# Antibody variants against a RelE/ParE family toxin

The target is a bacterial RelE/ParE family toxin from a type II toxin-antitoxin system. The binding site spans a strand surface of acidic and hydrophobic residues, a helix and nearby loops. The binder is an antibody Fv, with its heavy chain (HC) and light chain (LC) each numbered sequentially. All structures and binding effects described here are computed, not measured.

Target sequence: MKIMDGQTDVSSLADLGSVAVRLLCSGDFTALATQFGYALAYDRDPAVAIREELALSLSDLGASTLGPPPDQLPSVSYFEPNDTRLFALVEQYIPTDRTGHVLLELIVSSQGADKHVVLEQISAAA

Starting design: VH: EVQLVESGGGLVQPGRSLRLSCTASGFGSFPRIVSWVRQAPGKGLEWVAEIDKRKIRTHTEYAESVKGRFTISRDDSKSIVYLQMNSLRTEDTALYYCTRGLKIPHDDPNSPAAFMDVWGKGTTVTVSS VL: DIQMTQSPSSVSASVGDRVTITCRASQSVDNFVNWYQQKPGKAPKLLIYAADNLESGVPSRFSGSGSGTDFTLTISSLQPEDFASYFCQQSYELPRTFGGGTKVEME

Computed backbone of the complex, before any changes:
Amino acid sequence: MKIMDGQTDVSSLADLGSVAVRLLCSGDFTALATQFGYALAYDRDPAVAIREELALSLSDLGASTLGPPPDQLPSVSYFEPNDTRLFALVEQYIPTDRTGHVLLELIVSSQGADKHVVLEQISAAA
Amino acid sequence: EVQLVESGGGLVQPGRSLRLSCTASGFGSFPRIVSWVRQAPGKGLEWVAEIDKRKIRTHTEYAESVKGRFTISRDDSKSIVYLQMNSLRTEDTALYYCTRGLKIPHDDPNSPAAFMDVWGKGTTVTVSS
Amino acid sequence: DIQMTQSPSSVSASVGDRVTITCRASQSVDNFVNWYQQKPGKAPKLLIYAADNLESGVPSRFSGSGSGTDFTLTISSLQPEDFASYFCQQSYELPRTFGGGTKVEME
């Protein structure tokens, strides 16, 4: 997803994170993949890859389902200027039906003058 | 059943090299955070190296005692993490464990907070003249 | 690097005793201290993460407390299988660092 320079503030990035979280929690993997892509899809269809990774993450936690989207906004962190073109990280820990969480990570990168938001990873967390 | 299996240990002379392997099996996803932890005979635990795999950026970190001599890497297609140990010294003699790290939720996305919940049985490295 | 000072280095105890092990960080680590148990010839096993969260399958006689620099692991009533070495670990920053360990042995 390409974003404008006026959309790189904390509030705007947190709102994008909330959209991604809501789509994951509702199981709308096609919409999530269409809007944010998935960096770890490799040769797979991105929507299928997201669904598979969520299922694997839940299995690693002994969990079956995600809980509802958290009321807390996603966390936003900005990188210092660096050679990796990394601009910002957006994270949300999503509760499960067990004690563990699923972590959703969006990465914001610079490519020329443009900023791009991509779903970087879905993983198990405590 | 999740499992980490270390291999590649042995007896070597100071100044030589070894490569340790950590093979992961039974995990849903190949572990993101993998660490090497060593234990010298009769001593405590020492964190040695860690890799945190991300698509766009992979992080590696090392204990000061091994920085510049050891390199951690991974091959996701084989579900293996490697520890290349160069310029080995007698003080590197230890049992080397491979561990999976799981992130602890934190408000700061840059926090490395994690715990080590899966451990292998270890592989022994002996550096002796 | 954050140093973790663990005490005592050993304790002799009997079954049924309350055992308390302490760990002090050289700087604040918030609540990011983990505790591991290691029996002779075995790999370490996670007991407690983030100061006071009991890992699944760990008996309720184990508990942890603390924040900032001072942390405690307590075994409320020692059982025969609890004779082992115990290690704290800070995970607040890299490099992750362990305490020196505490050996709990039969009196």

Each variant is made from, and compared with, the best design so far.

## CDR-H1 and CDR-H2 at the helix and hydrophobic patch

HC G28R lowers computed binding. The glycine backbone in CDR-H1 hydrogen-bonds to Asp60 on the target helix, whereas the arginine variant cannot be placed reliably. Although a nearby acid might seem to suit arginine, no dependable contacts are available to explain the result.

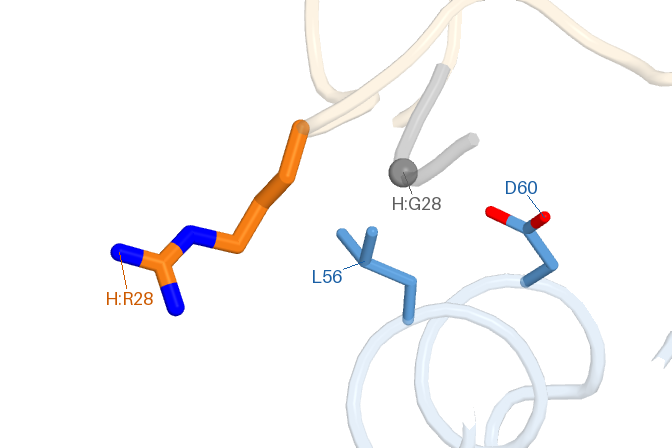
HC G28R beside target Leu56 and Asp60, with the old side chain gray, the new one orange and target residues blue. In every panel, a dashed line is a polar contact in that particular model; the text counts only contacts that most of the models share.

HC R57Y ranks far higher and becomes the best design so far. Both side chains at this CDR-H2 position rest against target Phe79 and Leu86, and tyrosine also reaches Ile107. Elsewhere, HC Ser29 gains a backbone hydrogen bond to target Asp60, and HC Pro109 meets target Val76. Removing a positive charge from a hydrophobic patch is a plausible source of the gain.

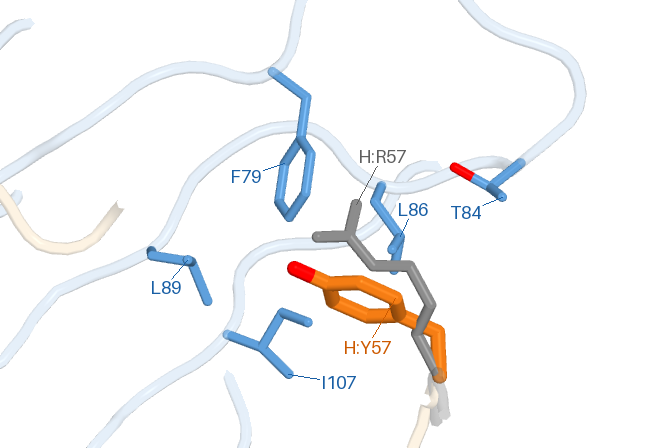
HC R57Y near target Phe79, Leu86 and Ile107.

## CDR-H3 at the target's C-terminal strand

HC K103Y is strongly disfavored by the calculation. The lysine forms a salt bridge with target Glu91, and its backbone hydrogen-bonds to that of target Ala126. With tyrosine, no reliable binding arrangement emerges, perhaps because a bulky neutral ring cannot replace a flexible cation here.

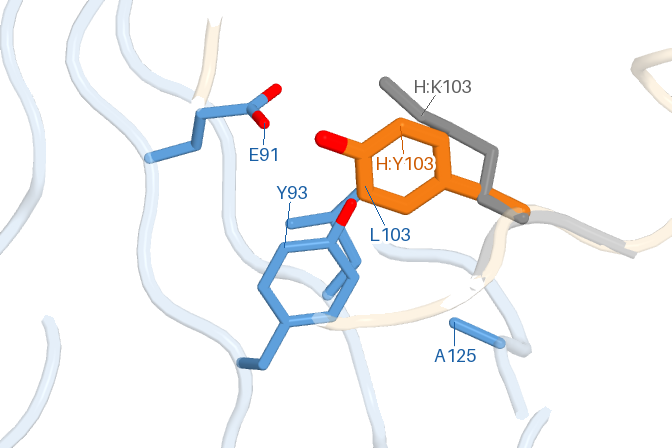
HC K103Y, overlaid on the earlier design's pose, with target Glu91, Tyr93 and Leu103.

Computed binding goes up with HC F115K, which is carried forward. Phenylalanine and lysine both lie against target Ala126, so the contacts do not explain the gain. A positive charge may simply complement this generally acidic site.

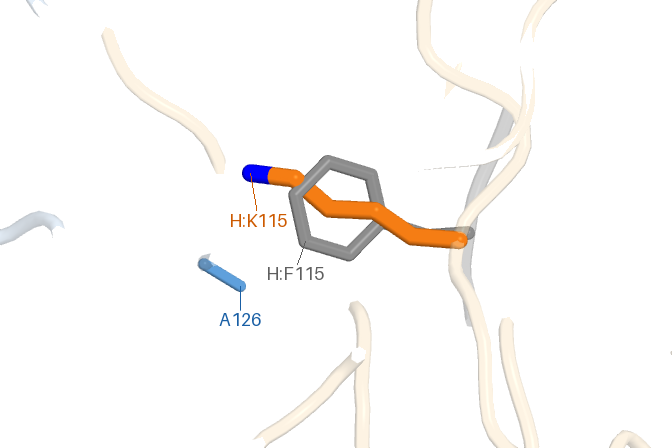
HC F115K beside target Ala126.

## CDR-H2 at the acidic strands

HC R54D is predicted to diminish binding sharply. The arginine forms salt bridges with target Glu91 and Glu105 and lies against Glu120, while the aspartate variant has no dependable modelled position. Repulsion from this cluster of carboxylates is the likely cause.

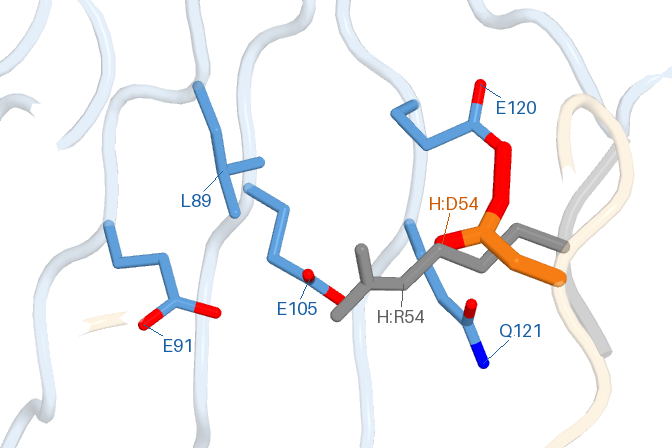
HC R54D among target Glu91, Glu105 and Glu120.

Together, HC I56S and H106S rank higher, and both are kept. HC Ile56 contacts target Ala39 and Ile107 and makes a backbone hydrogen bond to Glu120. Serine keeps that bond and trades the packing for a side-chain hydrogen bond to the same glutamate, which HC Arg54 no longer rests against. In CDR-H3, residue 106 only grazes target Ser75 and Tyr93, and as serine also Glu91. The new hydrogen bond may help, but neither substitution is tested alone.

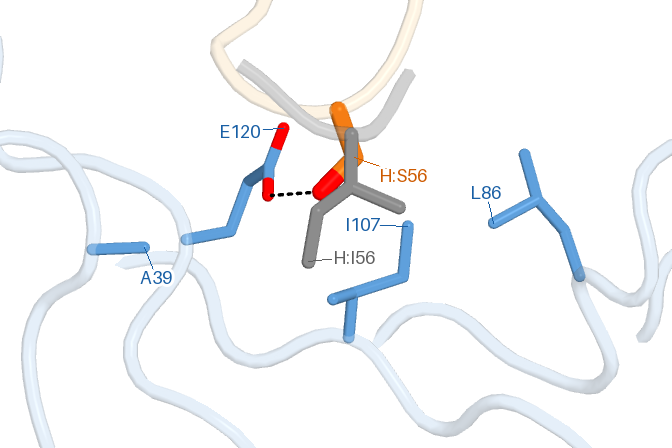
HC I56S with target Ala39, Ile107 and Glu120.

## The heavy-chain loops across the helix and strands

The variant combining HC G28N and P105S ranks far lower. HC Asn28 contacts target Leu56 and Asp60, replacing glycine's backbone hydrogen bond to Asp60 with a side-chain one, while HC Ser29 loses its bond to target Glu53. HC Ser105 retains proline's contacts with target Tyr93 and His101 but exchanges packing against Ala126 for hydrogen bonds to its backbone. Losing proline's rigidity could outweigh these bonds, although either substitution may be responsible.

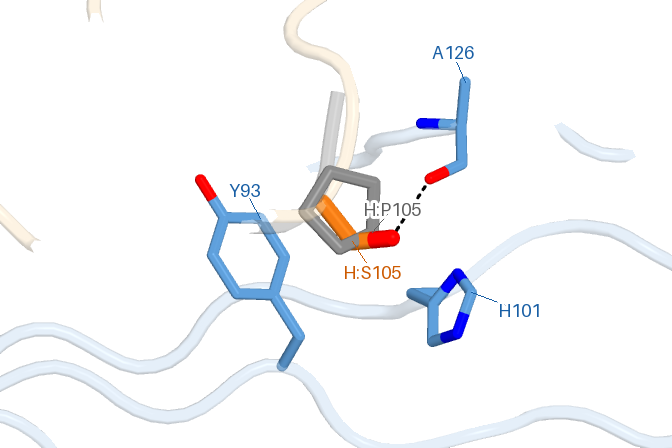
HC P105S with target Tyr93, His101 and Ala126.

With HC S56N, computed binding goes down. Asparagine preserves serine's backbone and side-chain hydrogen bonds to target Glu120 and adds packing against it, so the contacts offer no clear explanation. The smaller hydroxyl may fit this partner with less strain.

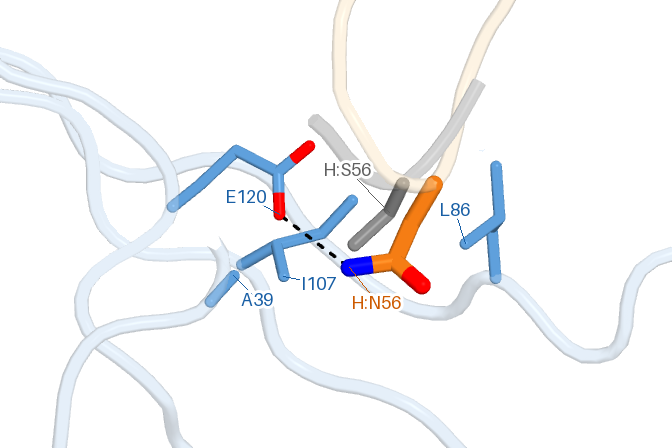
HC S56N with target Ala39, Ile107 and Glu120.

The calculation disfavors HC G28F paired with D107L. HC Phe28 keeps the backbone hydrogen bond to target Asp60 and lies across Leu56, Ser59 and Asp60. HC Leu107 keeps the backbone bond to target Ser75 and adds contact with Gln72. The added packing leaves the decline unexplained, and neither substitution can be singled out.

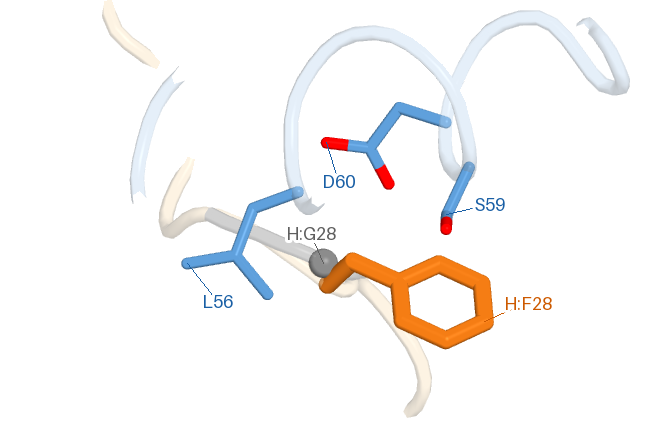
HC G28F beside target Leu56, Ser59 and Asp60.

HC P109A leaves computed binding about the same and is not adopted. This CDR-H3 proline covers target Ser75, Val76, Ser77 and Glu91, whereas alanine reaches only Ser75 and Glu91. The ring's additional contacts appear to contribute little.

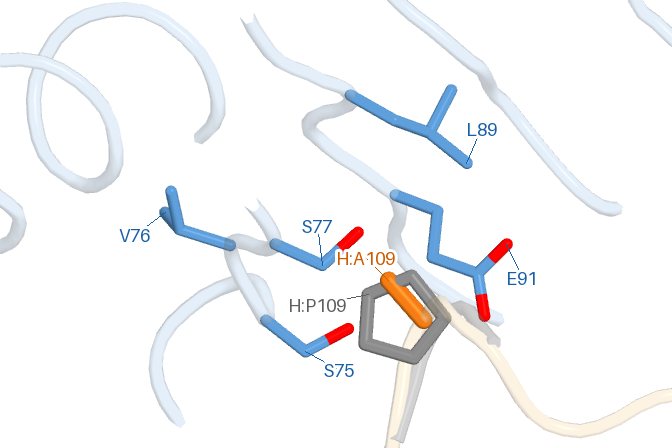
HC P109A with target Ser75, Val76, Ser77 and Glu91.

HC G28P with D108R is predicted to boost binding, and the pair is carried forward. HC Pro28 gives up glycine's backbone hydrogen bond and sits against target Leu56, Ser59 and Asp60. HC Asp108 only brushes target Glu91, and its arginine replacement has no persistent target partner. Elsewhere, HC Arg100 gains a salt bridge with target Asp60, and HC Asn110 gains contact with target Leu89 and a backbone hydrogen bond to Glu91. HC Ser29 loses its bond to target Glu53, and HC Pro109 its contact with target Glu91. Proline may stiffen CDR-H1, and the charge reversal may relieve repulsion, but their contributions cannot be separated.

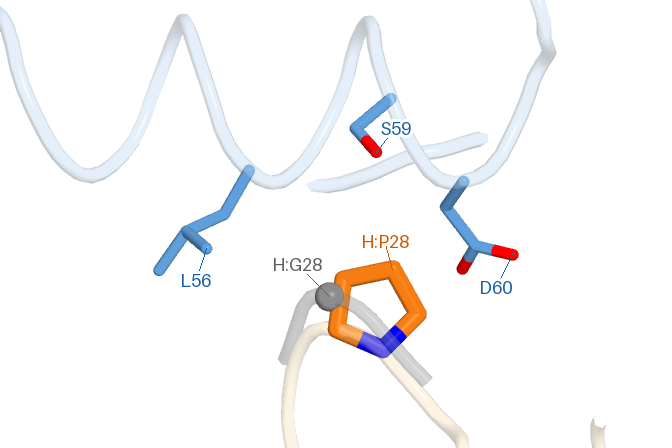
HC G28P beside target Leu56, Ser59 and Asp60.

## CDR-H1 and CDR-H2 around target Glu105 and Leu86

HC R32K and K53Q together make little difference to the ranking and are not kept. HC Arg32 forms a salt bridge with target Glu105, whereas lysine rests against target Gln121. HC residue 53 skims that glutamine in either form, and HC Leu102 loses contact with target Ala126. The salt bridge seems dispensable, unless the substitutions offset each other.

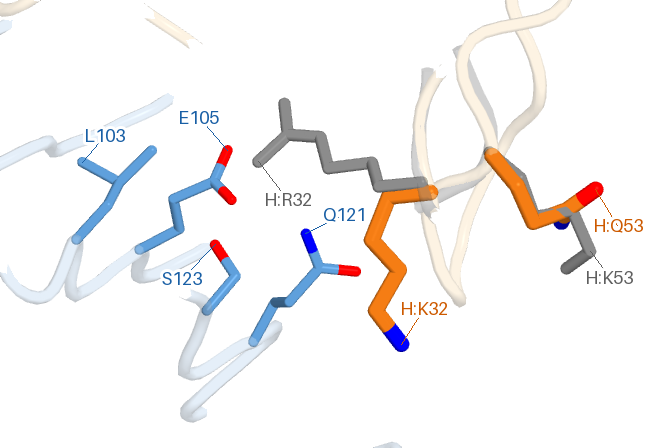
HC R32K and K53Q near target Glu105 and Gln121.

For HC Y57E, computed binding is essentially unchanged, and tyrosine stays. Tyrosine contacts target Phe79, Leu86 and Ile107, but glutamate retains only Leu86. HC Arg54 gains packing against target Leu89 and Glu120, which may compensate.

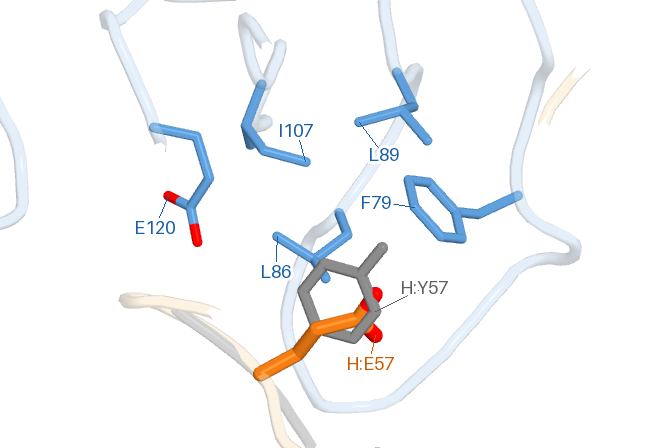
HC Y57E with target Phe79, Leu86 and Ile107.

HC Y57Q ranks about level with the best design so far and is not retained. Of tyrosine's partners, glutamine also keeps only target Leu86, while HC Arg54 gains contact with target Glu120. The similar results for amide and acid suggest that a negative charge offers no particular advantage here.

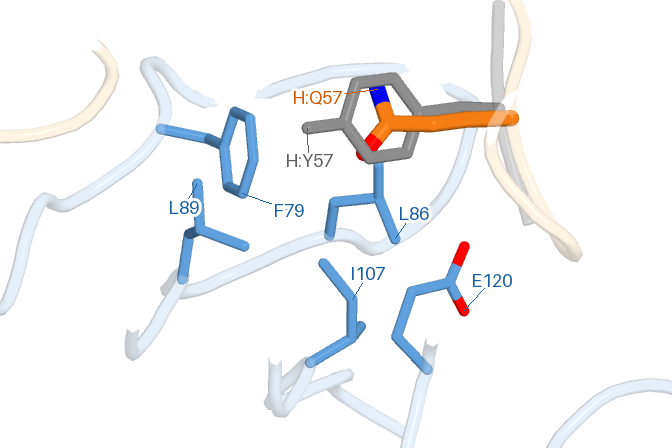
HC Y57Q with target Phe79, Leu86 and Glu120.

The calculation neither favors nor disfavors HC Y57W, so tyrosine remains. The larger ring contacts target Phe79 and Leu86 but loses Ile107. With such different side chains ranking alike, the earlier gain from HC R57Y probably owes more to removing arginine than to aromatic packing.

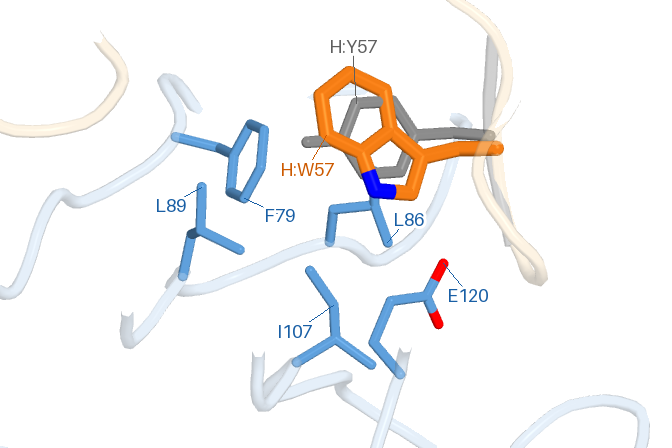
HC Y57W with target Phe79, Leu86 and Ile107.

Computed binding holds roughly steady with HC R54M, which is not carried forward. Methionine replaces arginine's salt bridge to target Glu105 with packing against Glu105 and Glu120, while HC Lys55 loses its packing against target Glu120. A long neutral side chain appears sufficient, so the aspartate penalty probably reflects negative charge or short reach more than a missing salt bridge.

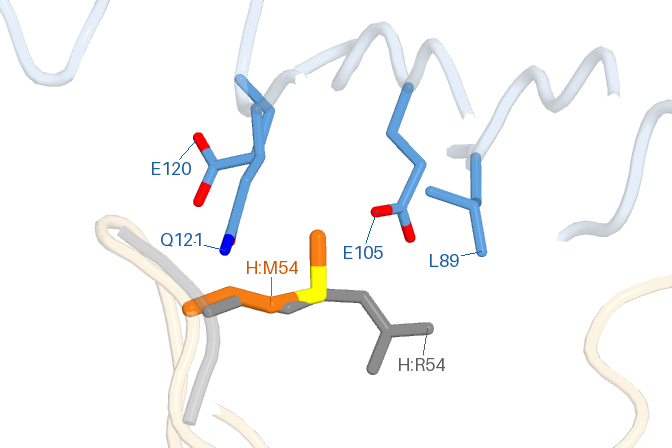
HC R54M with target Leu89, Glu105 and Glu120.

## The interface as a whole

The best design overall carries HC G28P, I56S, R57Y, H106S, D108R and F115K. It ranks far higher than the starting design, and its interface is predicted with confidence.

Final design: VH: EVQLVESGGGLVQPGRSLRLSCTASGFPSFPRIVSWVRQAPGKGLEWVAEIDKRKSYTHTEYAESVKGRFTISRDDSKSIVYLQMNSLRTEDTALYYCTRGLKIPSDRPNSPAAKMDVWGKGTTVTVSS VL: DIQMTQSPSSVSASVGDRVTITCRASQSVDNFVNWYQQKPGKAPKLLIYAADNLESGVPSRFSGSGSGTDFTLTISSLQPEDFASYFCQQSYELPRTFGGGTKVEME

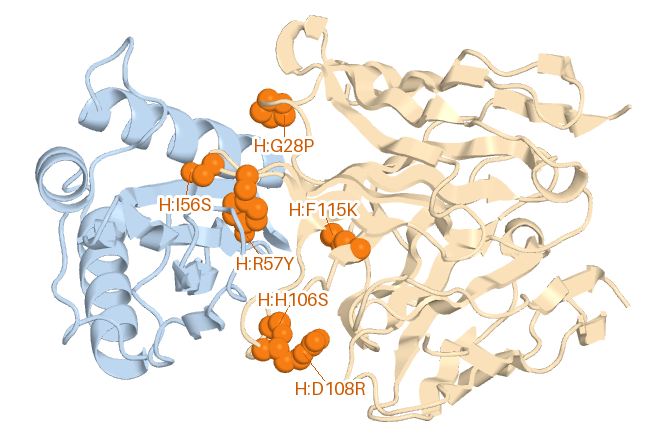
The final complex, with the target pale blue, the binder pale orange and side chains that differ from the start as orange spheres.

The heavy chain carries nearly all of the modelled interface. HC Pro28 and Arg100 meet the target helix, HC Arg32 and Arg54 pair with target Glu105, and HC Lys55 and Ser56 engage target Glu120. HC Leu102, Lys103, Pro105 and Lys115 gather around target Ala126, joined by LC Tyr49.

The predictions favor lysine at HC 103 and 115, a small hydroxyl at HC 56, and a long positive or neutral side chain at HC 54. HC 57 accepts tyrosine, tryptophan, glutamine or glutamate, and HC 109 tolerates alanine. Proline at HC 28 and 105, serine at HC 106 and arginine at HC 108 are supported only by paired substitutions.

The predictions disfavor aspartate at HC 54, tyrosine at HC 103, asparagine in place of serine at HC 56, and arginine at HC 28 or 57. More broadly, they favor keeping negative charge away from the target's glutamate cluster and arginine away from its hydrophobic patch, and they do not consistently reward added contacts.